The binder covers a patch of helices and neighbouring loops on an XRE family transcriptional regulator from Catellatospora. Much of this surface is polar and rich in arginine, with a tyrosine and a methionine exposed on one helix.

The target sequence is: MPSRQMPHFAERYNRLVEAIRPGGVRQTDELVARAVEVSAQYIGMLRTGKRANPSHGLLRRIAAHFGVDVAYFLDPARAAAIDGELELLGALRDARVRRVAYRLTGLSPASLDLAAEVVERLRALEGLYDDQ

The starting binder, a nanobody (VHH), is: QVQLVESGGGLVQAGGSLRLSCAASGRTDSIYSMGWFRQAPGKEREFVAVVFLSDGFTDYAHSVKGRFTISRDNAKNTVYLQMNSLKPEDTAVYYCAVDLDDDDDTPDHYWGQGTQVTVSS

In silico complex, binder last:
């Protein structure tokens, strides 16, 4: 039987490293390797795609280290949902973005729609064109 | 589900050699990798060496490259760590570790009881 391959592992792993920084510390290969009890070189090989066959036990330990469901690595639909949450977490690292988000709570649906329109216009003026 | 029996530790002078053994029994058909970690007093457990059973790939901690060699005997489900040119900083309890590759809820990362290696100057 061929070894199980996880061709999207590197992409998903790198998204976790970018979005989630326990203690505000960059998640280096050495730091993660100590937490999940493997070599730093092996973490680097998985991170760069030189190997794509992590064991299920390793996947669970990585998921636990970052505080995500192991389904992030195993289920494409769950991965897509979690990727959206990771993008939001990254955006909320800016305290000014967080402050605006807090000020939106409690607004009516109509007011939230208007606020969204204003934000889209500001983004367009700054050249920030994203899919909706 | 997997039992690990370590042997080969002991007291040795700096510059000497030891060979550690770890025999696996039980559900060995799911073993993905076998390797060694070590823990010195007051320090965190650290990686030493690993071999992947599917393709024989080996990897070593930087501190032991060129001095230690991991090997295995498939017929006996046994892994060995040949430790040459030993230094006092190699003094630690050495643990055999096994990773399994299956979907069960059972533990998938197993540890031996450890064997003491002491390197005197």
């Amino acid at each position: 039987m061929p070894s199980r391959q996880m061709p999207h592992f590197a992409e998903r792993y790198n998204r976790l490293v970018e979005a989630i920084r326990p203690g505000g510390v960059r998640q280096t290969d050495e730091l993660v390797a100590r937490a999940v009890e493997v070599s730093a070189q092996y973490i680097g090989m998985l991170r760069t795609g030189k190997r794509a066959n992590p064991s299920h036990g390793l996947l669970r330990r990585i998921a636990a280290h970052f505080g995500v469901d192991v389904a992030y690595f195993l289920d494409p639909a769950r991965a897509a949902a979690i990727d959206g949450e990771l993008e939001l977490l990254g955006a909320l690292r800016d305290a000014r973005v967080r402050r605006v988000a807090y000020r939106l709570t409690g607004l009516s649906p109509a007011s939230l729609d208007l606020a969204a329109e204003v934000v889209e216009r500001l983004r367009a003026l700054e050249g920030l064109y994203d899919d909706q | 589900q997997v039992q690990l029996v370590e042997s080969g530790g002991g007291l040795v002078q700096a510059g000497g050699s030891l060979r550690l053994s770890c025999a696996a029994s039980g559900r060995t058909d799911s073993i993905y990798s076998m390797g060694w970690f070590r823990q010195a007093p007051g320090k965190e457990r650290e990686f030493v060496a690993v071999v992947f059973l599917s393709d024989g790939f080996t990897d070593y901690a930087h501190s032991v490259k060129g001095r230690f060699t991991i090997s295995r005997d498939n017929a006996k489900n046994t892994v060995y760590l040949q430790m040459n040119s030993l230094k006092p900083e190699d003094t630690a309890v050495y643990y055999c570790a096994v990773d399994l590759d299956d979907d069960d809820d059972t533990p998938d990362h197993y540890w031996g009881q450890g064997t003491q290696v002491t390197v005197s100057s």

Nothing here is measured: the structures are computed, and each verdict on binding reflects how a model judges the predicted interface. Numbering is sequential along each chain rather than by an antibody scheme, and all mutations are in the binder.

At the start, CDR2 sets F52 and F57 against the target's Y42 and M45, while Y32 of CDR1 hydrogen bonds to the target's Y42 and N53. An aspartate-rich CDR3 faces the target's H56, R60 and R61. Framework aromatics cover the target's E37 and S39. This design is the current lead until a mutant outranks it.

F57I, in CDR2, ranks far lower than the starting design. The phenylalanine rests on the target's M45, and with isoleucine the model cannot place the binder reliably. A shorter, branched side chain may be a poor substitute for a flat ring against methionine.

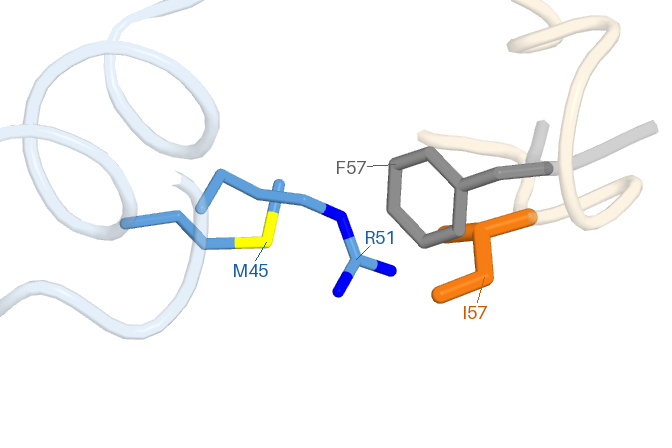
F57I beside target M45 and R51, with the old side chain in gray, the new one in orange and target residues in blue. Each close-up shows one of several predicted models, with close polar atoms joined by dashes; the discussion ignores those that don't recur across predictions.

D108Y, in CDR3, is predicted to bind much more weakly. The aspartate forms a salt bridge with the target's R60 and a hydrogen bond to the backbone of its G57. The mutant has no dependable pose, plausibly because a bulky neutral ring cannot do the work of a small carboxylate.

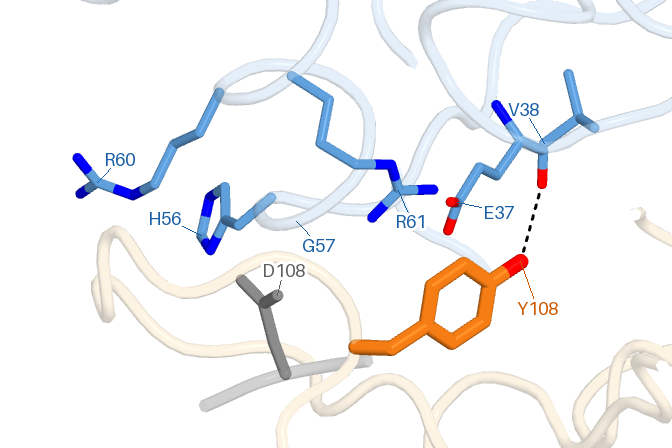
D108Y with target E37, V38, H56, G57, R60 and R61.

With F57E, the ranking falls steeply. The ring against the target's M45 is gone, and the binding mode becomes uncertain. Although the target's R51 is nearby, a negative charge apparently cannot make up for the lost packing.

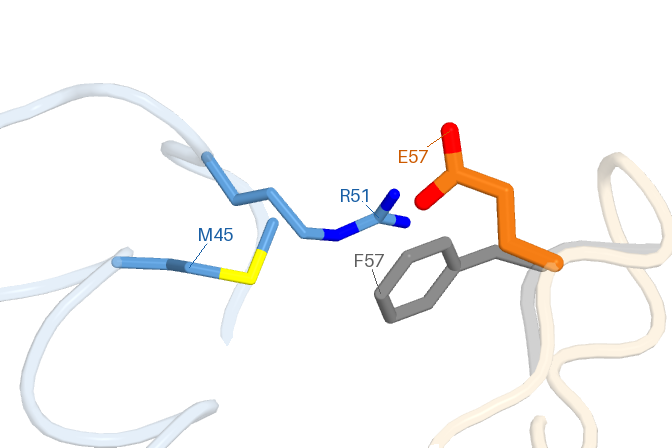
F57E, overlaid on the earlier design's pose, near target M45 and R51.

S54E, in CDR2, ranks about level with the current lead. The serine has no lasting partner, whereas glutamate lies against the target's P2 and hydrogen bonds to the backbone of its S3. The binder's R45 also gains a salt bridge to the target's E37. These additions bring no evident benefit, perhaps in part because chain ends tend to be mobile, and serine stays.

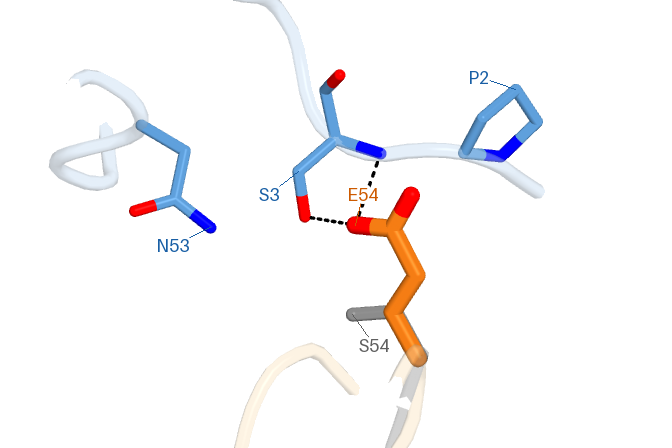
S54E alongside target P2, S3 and N53.

D104W, in CDR3, leaves predicted binding essentially unchanged. The aspartate only grazes the target's R60. Tryptophan reaches the target's H56, V70 and L74, and its backbone hydrogen bonds to R60, but the binder's D101 loses a hydrogen bond to the target's H56. Gain and loss may cancel, and the mutation is not kept.

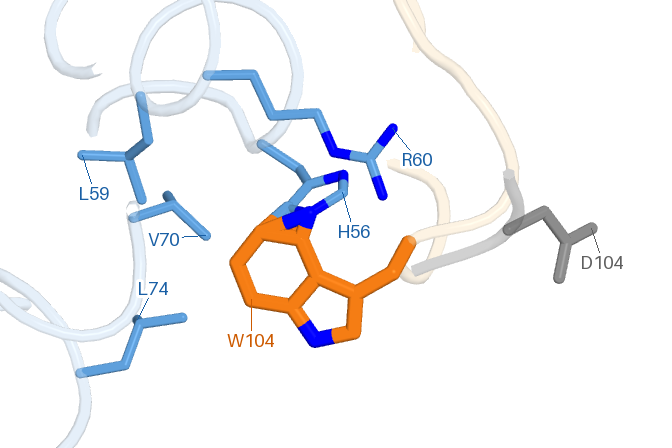
D104W among target H56, L59, R60, V70 and L74.

Y32R/L100F, which changes CDR1 and CDR3 together, ranks lower. In the current lead, Y32 hydrogen bonds to the target's Y42 and N53 and leans on its S55, which the binder's L100 just brushes. The mutant cannot be placed with confidence, and the drop cannot be assigned to either mutation alone.

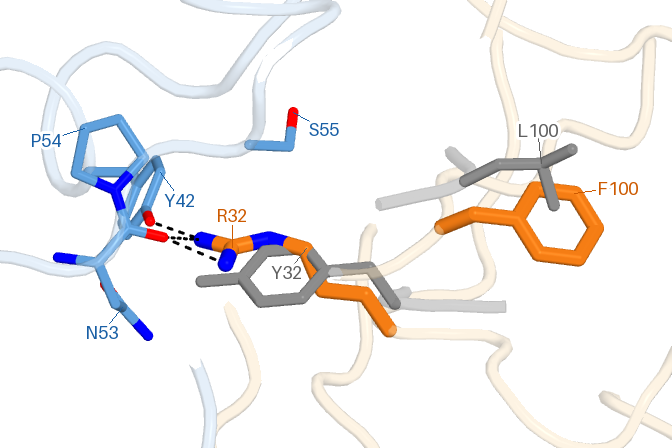
Y32R/L100F with target Y42, N53, P54 and S55.

F57W is predicted to bind more tightly and becomes the current lead. Where phenylalanine meets only the target's M45, the indole spreads across its Q41, Y42, M45 and R51. Elsewhere, the binder's D108 gains a salt bridge to the target's R61, and the binder's H109 settles against the target's E37. Taken with isoleucine and glutamate, this suggests that the site rewards a broad aromatic face.

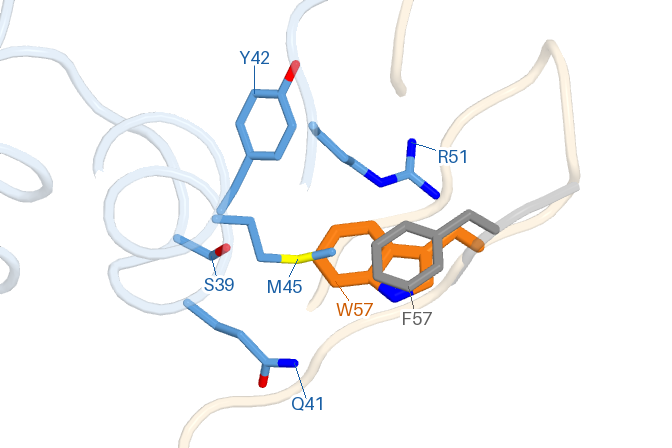
F57W with target S39, Q41, Y42, M45 and R51.

The CDR3 mutant D101I ranks far below this new lead. The aspartate sits against the target's S55 and hydrogen bonds to the backbone of its H56, at the start of a helix. Isoleucine yields no reliable pose. Exposed backbone amides at a helix start often favor a short carboxylate, which may be what is missing.

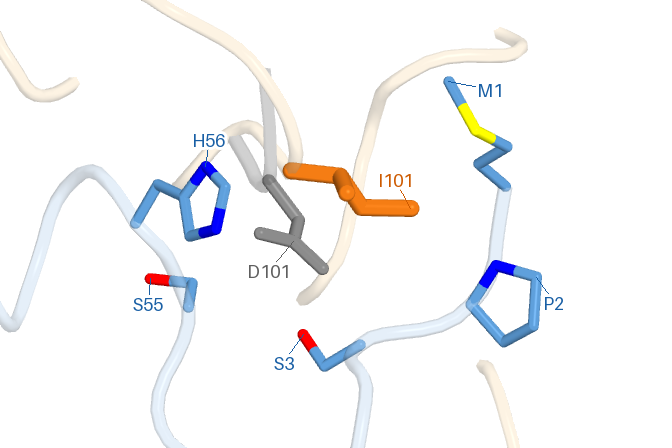
D101I near target M1, P2, S3, S55 and H56.

F52Y, in CDR2, ranks higher and is carried forward with F57W. Both rings lie against the target's Y42, and no new interaction appears, so the contacts do not explain the gain. The hydroxyl may simply suit the partly polar surroundings.

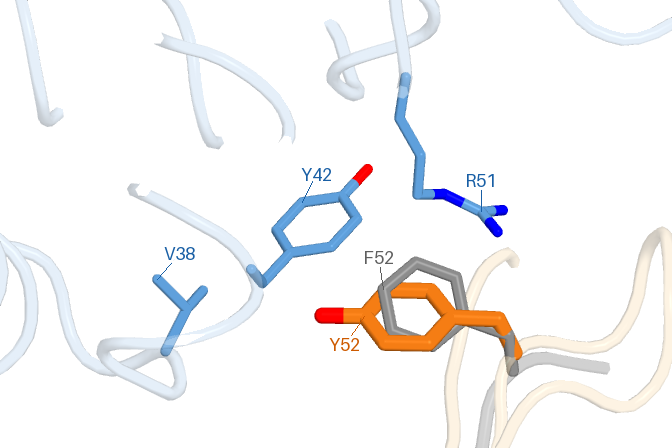
F52Y beside target V38, Y42 and R51.

For Y32Q/D55W, predicted binding is much weaker. The pair removes both the CDR1 tyrosine that bonds to the target's Y42 and N53 and the CDR2 aspartate that pairs with its R51. No trustworthy pose remains. Losing the salt bridge could be costly, but D55W is not tested alone.

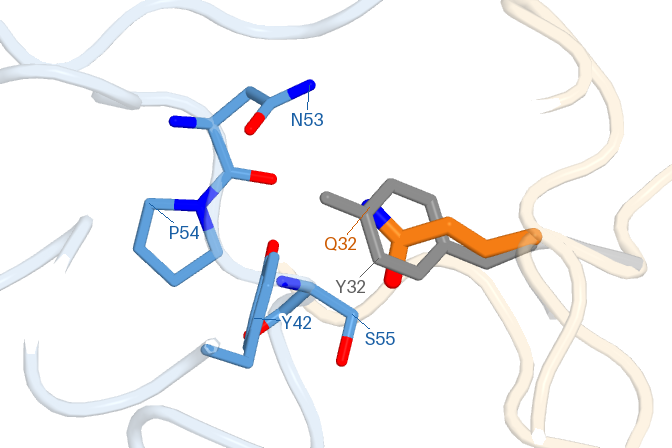
Y32Q, overlaid on the earlier design's pose, with target Y42, N53, P54 and S55.

D101E/D102N, in CDR3, ranks far lower. The binder's D101 holds the target's S55 and H56 backbone, while D102 hardly reaches that histidine, and the mutant's placement is uncertain. Glutamate keeps the charge, so side-chain length may matter at 101, although the charge lost at 102 could also contribute.

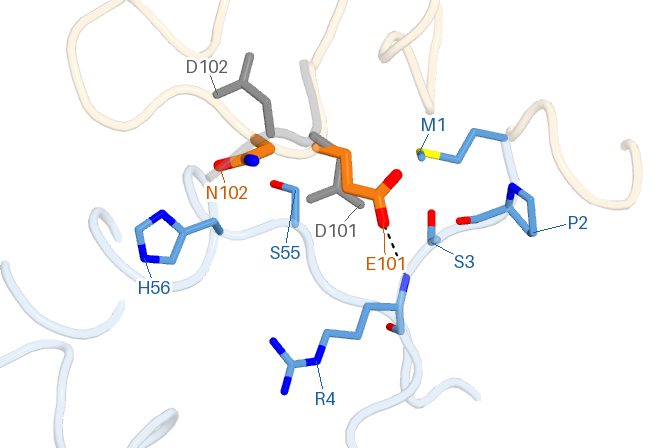
D101E/D102N with target M1, P2, S3, R4, S55 and H56.

Y32D makes no real difference to the ranking, and tyrosine stays. Aspartate still touches the target's S55 but gives up the hydrogen bonds to its Y42 and N53. Those bonds therefore look dispensable here. The drops in the earlier double mutants may owe more to the particular replacement at 32, or to the accompanying mutation, than to losing tyrosine.

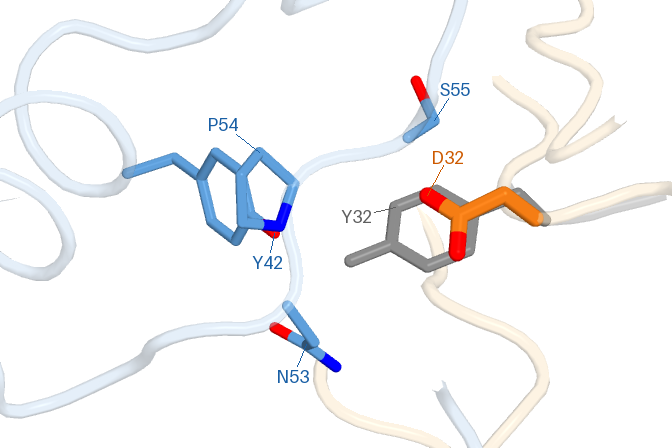
Y32D next to target Y42, N53, P54 and S55.

T106P/H109R, in CDR3, is predicted to bind more tightly, and both mutations join the current lead. Threonine skims the target's R60, and proline has no steady partner. Histidine hydrogen bonds to the target's E37 and rests on both E37 and R61. Arginine stays against E37 and bonds to its backbone, but brings a positive charge close to R61. The binder's E44 also loses a salt bridge to the target's R34. These contacts do not readily explain the gain. Proline might stiffen the loop, but neither mutation can be credited separately.

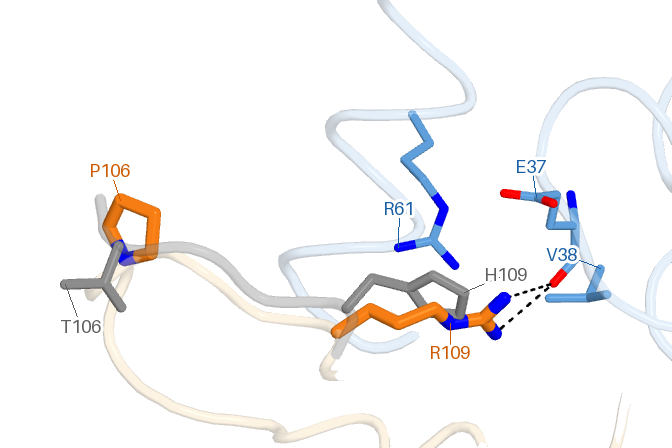
T106P/H109R with target E37, V38 and R61.

D103Q, in CDR3, ranks much the same as the current lead and is not adopted. By this stage the aspartate has no persistent contact. Glutamine lies against the target's H56 and makes a backbone hydrogen bond to its R60, while the binder's R109 loses its packing against the target's E37, possibly an even trade.

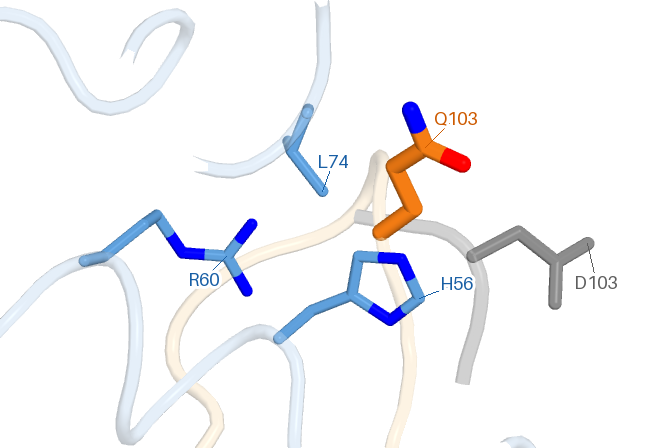
D103Q near target H56, R60 and L74.

D104W, now made in the updated lead, neither raises nor lowers predicted binding appreciably. Neither side chain holds a steady contact, and the binder's R109 again loses its packing against the target's E37. The tryptophan contacts seen earlier do not recur, which suggests they depend on the background. Aspartate stays.

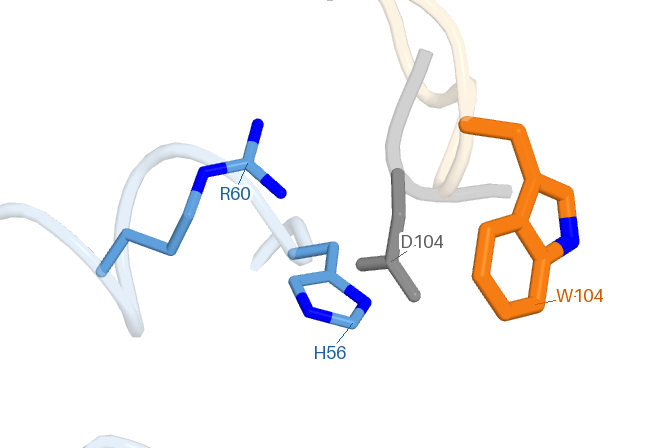
D104W with target H56 and R60.

Y52I/W57Q, in CDR2, ranks far lower. Both original rings touch the target's Y42, and the tryptophan also covers its Q41, M45 and R51. Without them the model finds no convincing pose. This fits the other losses of an aromatic at 57, though the share due to position 52 is unknown.

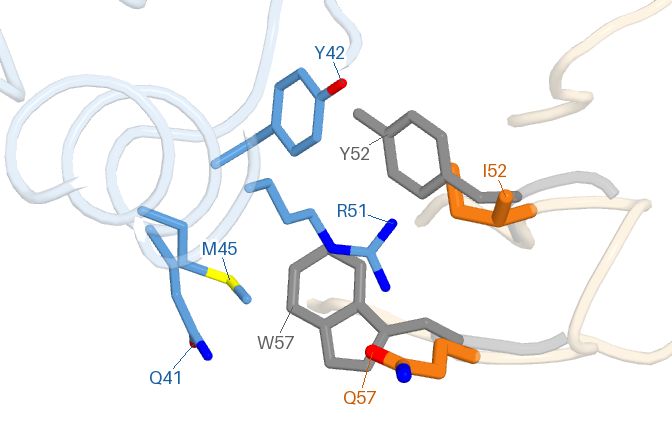
Y52I/W57Q, overlaid on the earlier design's pose, with target Q41, Y42, M45 and R51.

The best design overall carries F52Y/F57W/T106P/H109R. It ranks far higher than the start, and its predicted interface is moderately confident.

Its sequence is: QVQLVESGGGLVQAGGSLRLSCAASGRTDSIYSMGWFRQAPGKEREFVAVVYLSDGWTDYAHSVKGRFTISRDNAKNTVYLQMNSLKPEDTAVYYCAVDLDDDDDPPDRYWGQGTQVTVSS

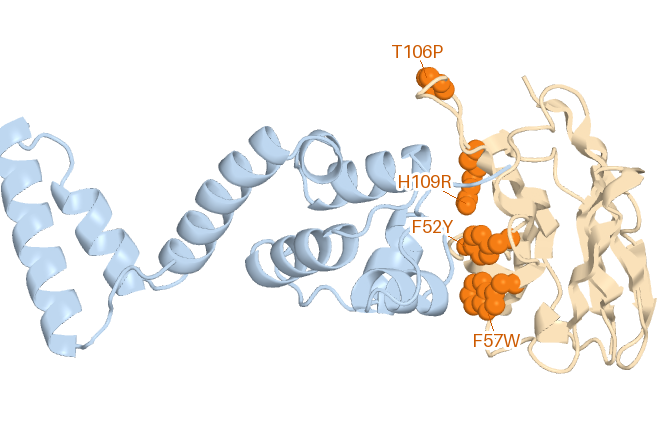
The final complex, with the target in pale blue, the binder in pale orange and side chains that differ from the start as orange spheres.

The predictions favor a binder that lays broad aromatics on the target's Y42 and M45 helix: tryptophan at binder position 57 and tyrosine at 52. They also favor short acidic side chains in CDR3, with D101 against the target's S55 and H56, and D108 by its G57 and neighbouring arginines. Proline at 106 and arginine at 109 are favored as a pair.

Salt bridges from the binder's D55 and D99 to the target's R51 and R61 persist, as do framework contacts with the target's E37 and S39, though none is tested in isolation. Binder positions 32, 54, 103 and 104 each tolerate a substitution, but extra contacts at the last three bring no predicted gain. The changes to avoid are replacing the ring at 57 with an aliphatic or polar side chain, and trading the aspartate at 101 or 108 for a bulky uncharged one.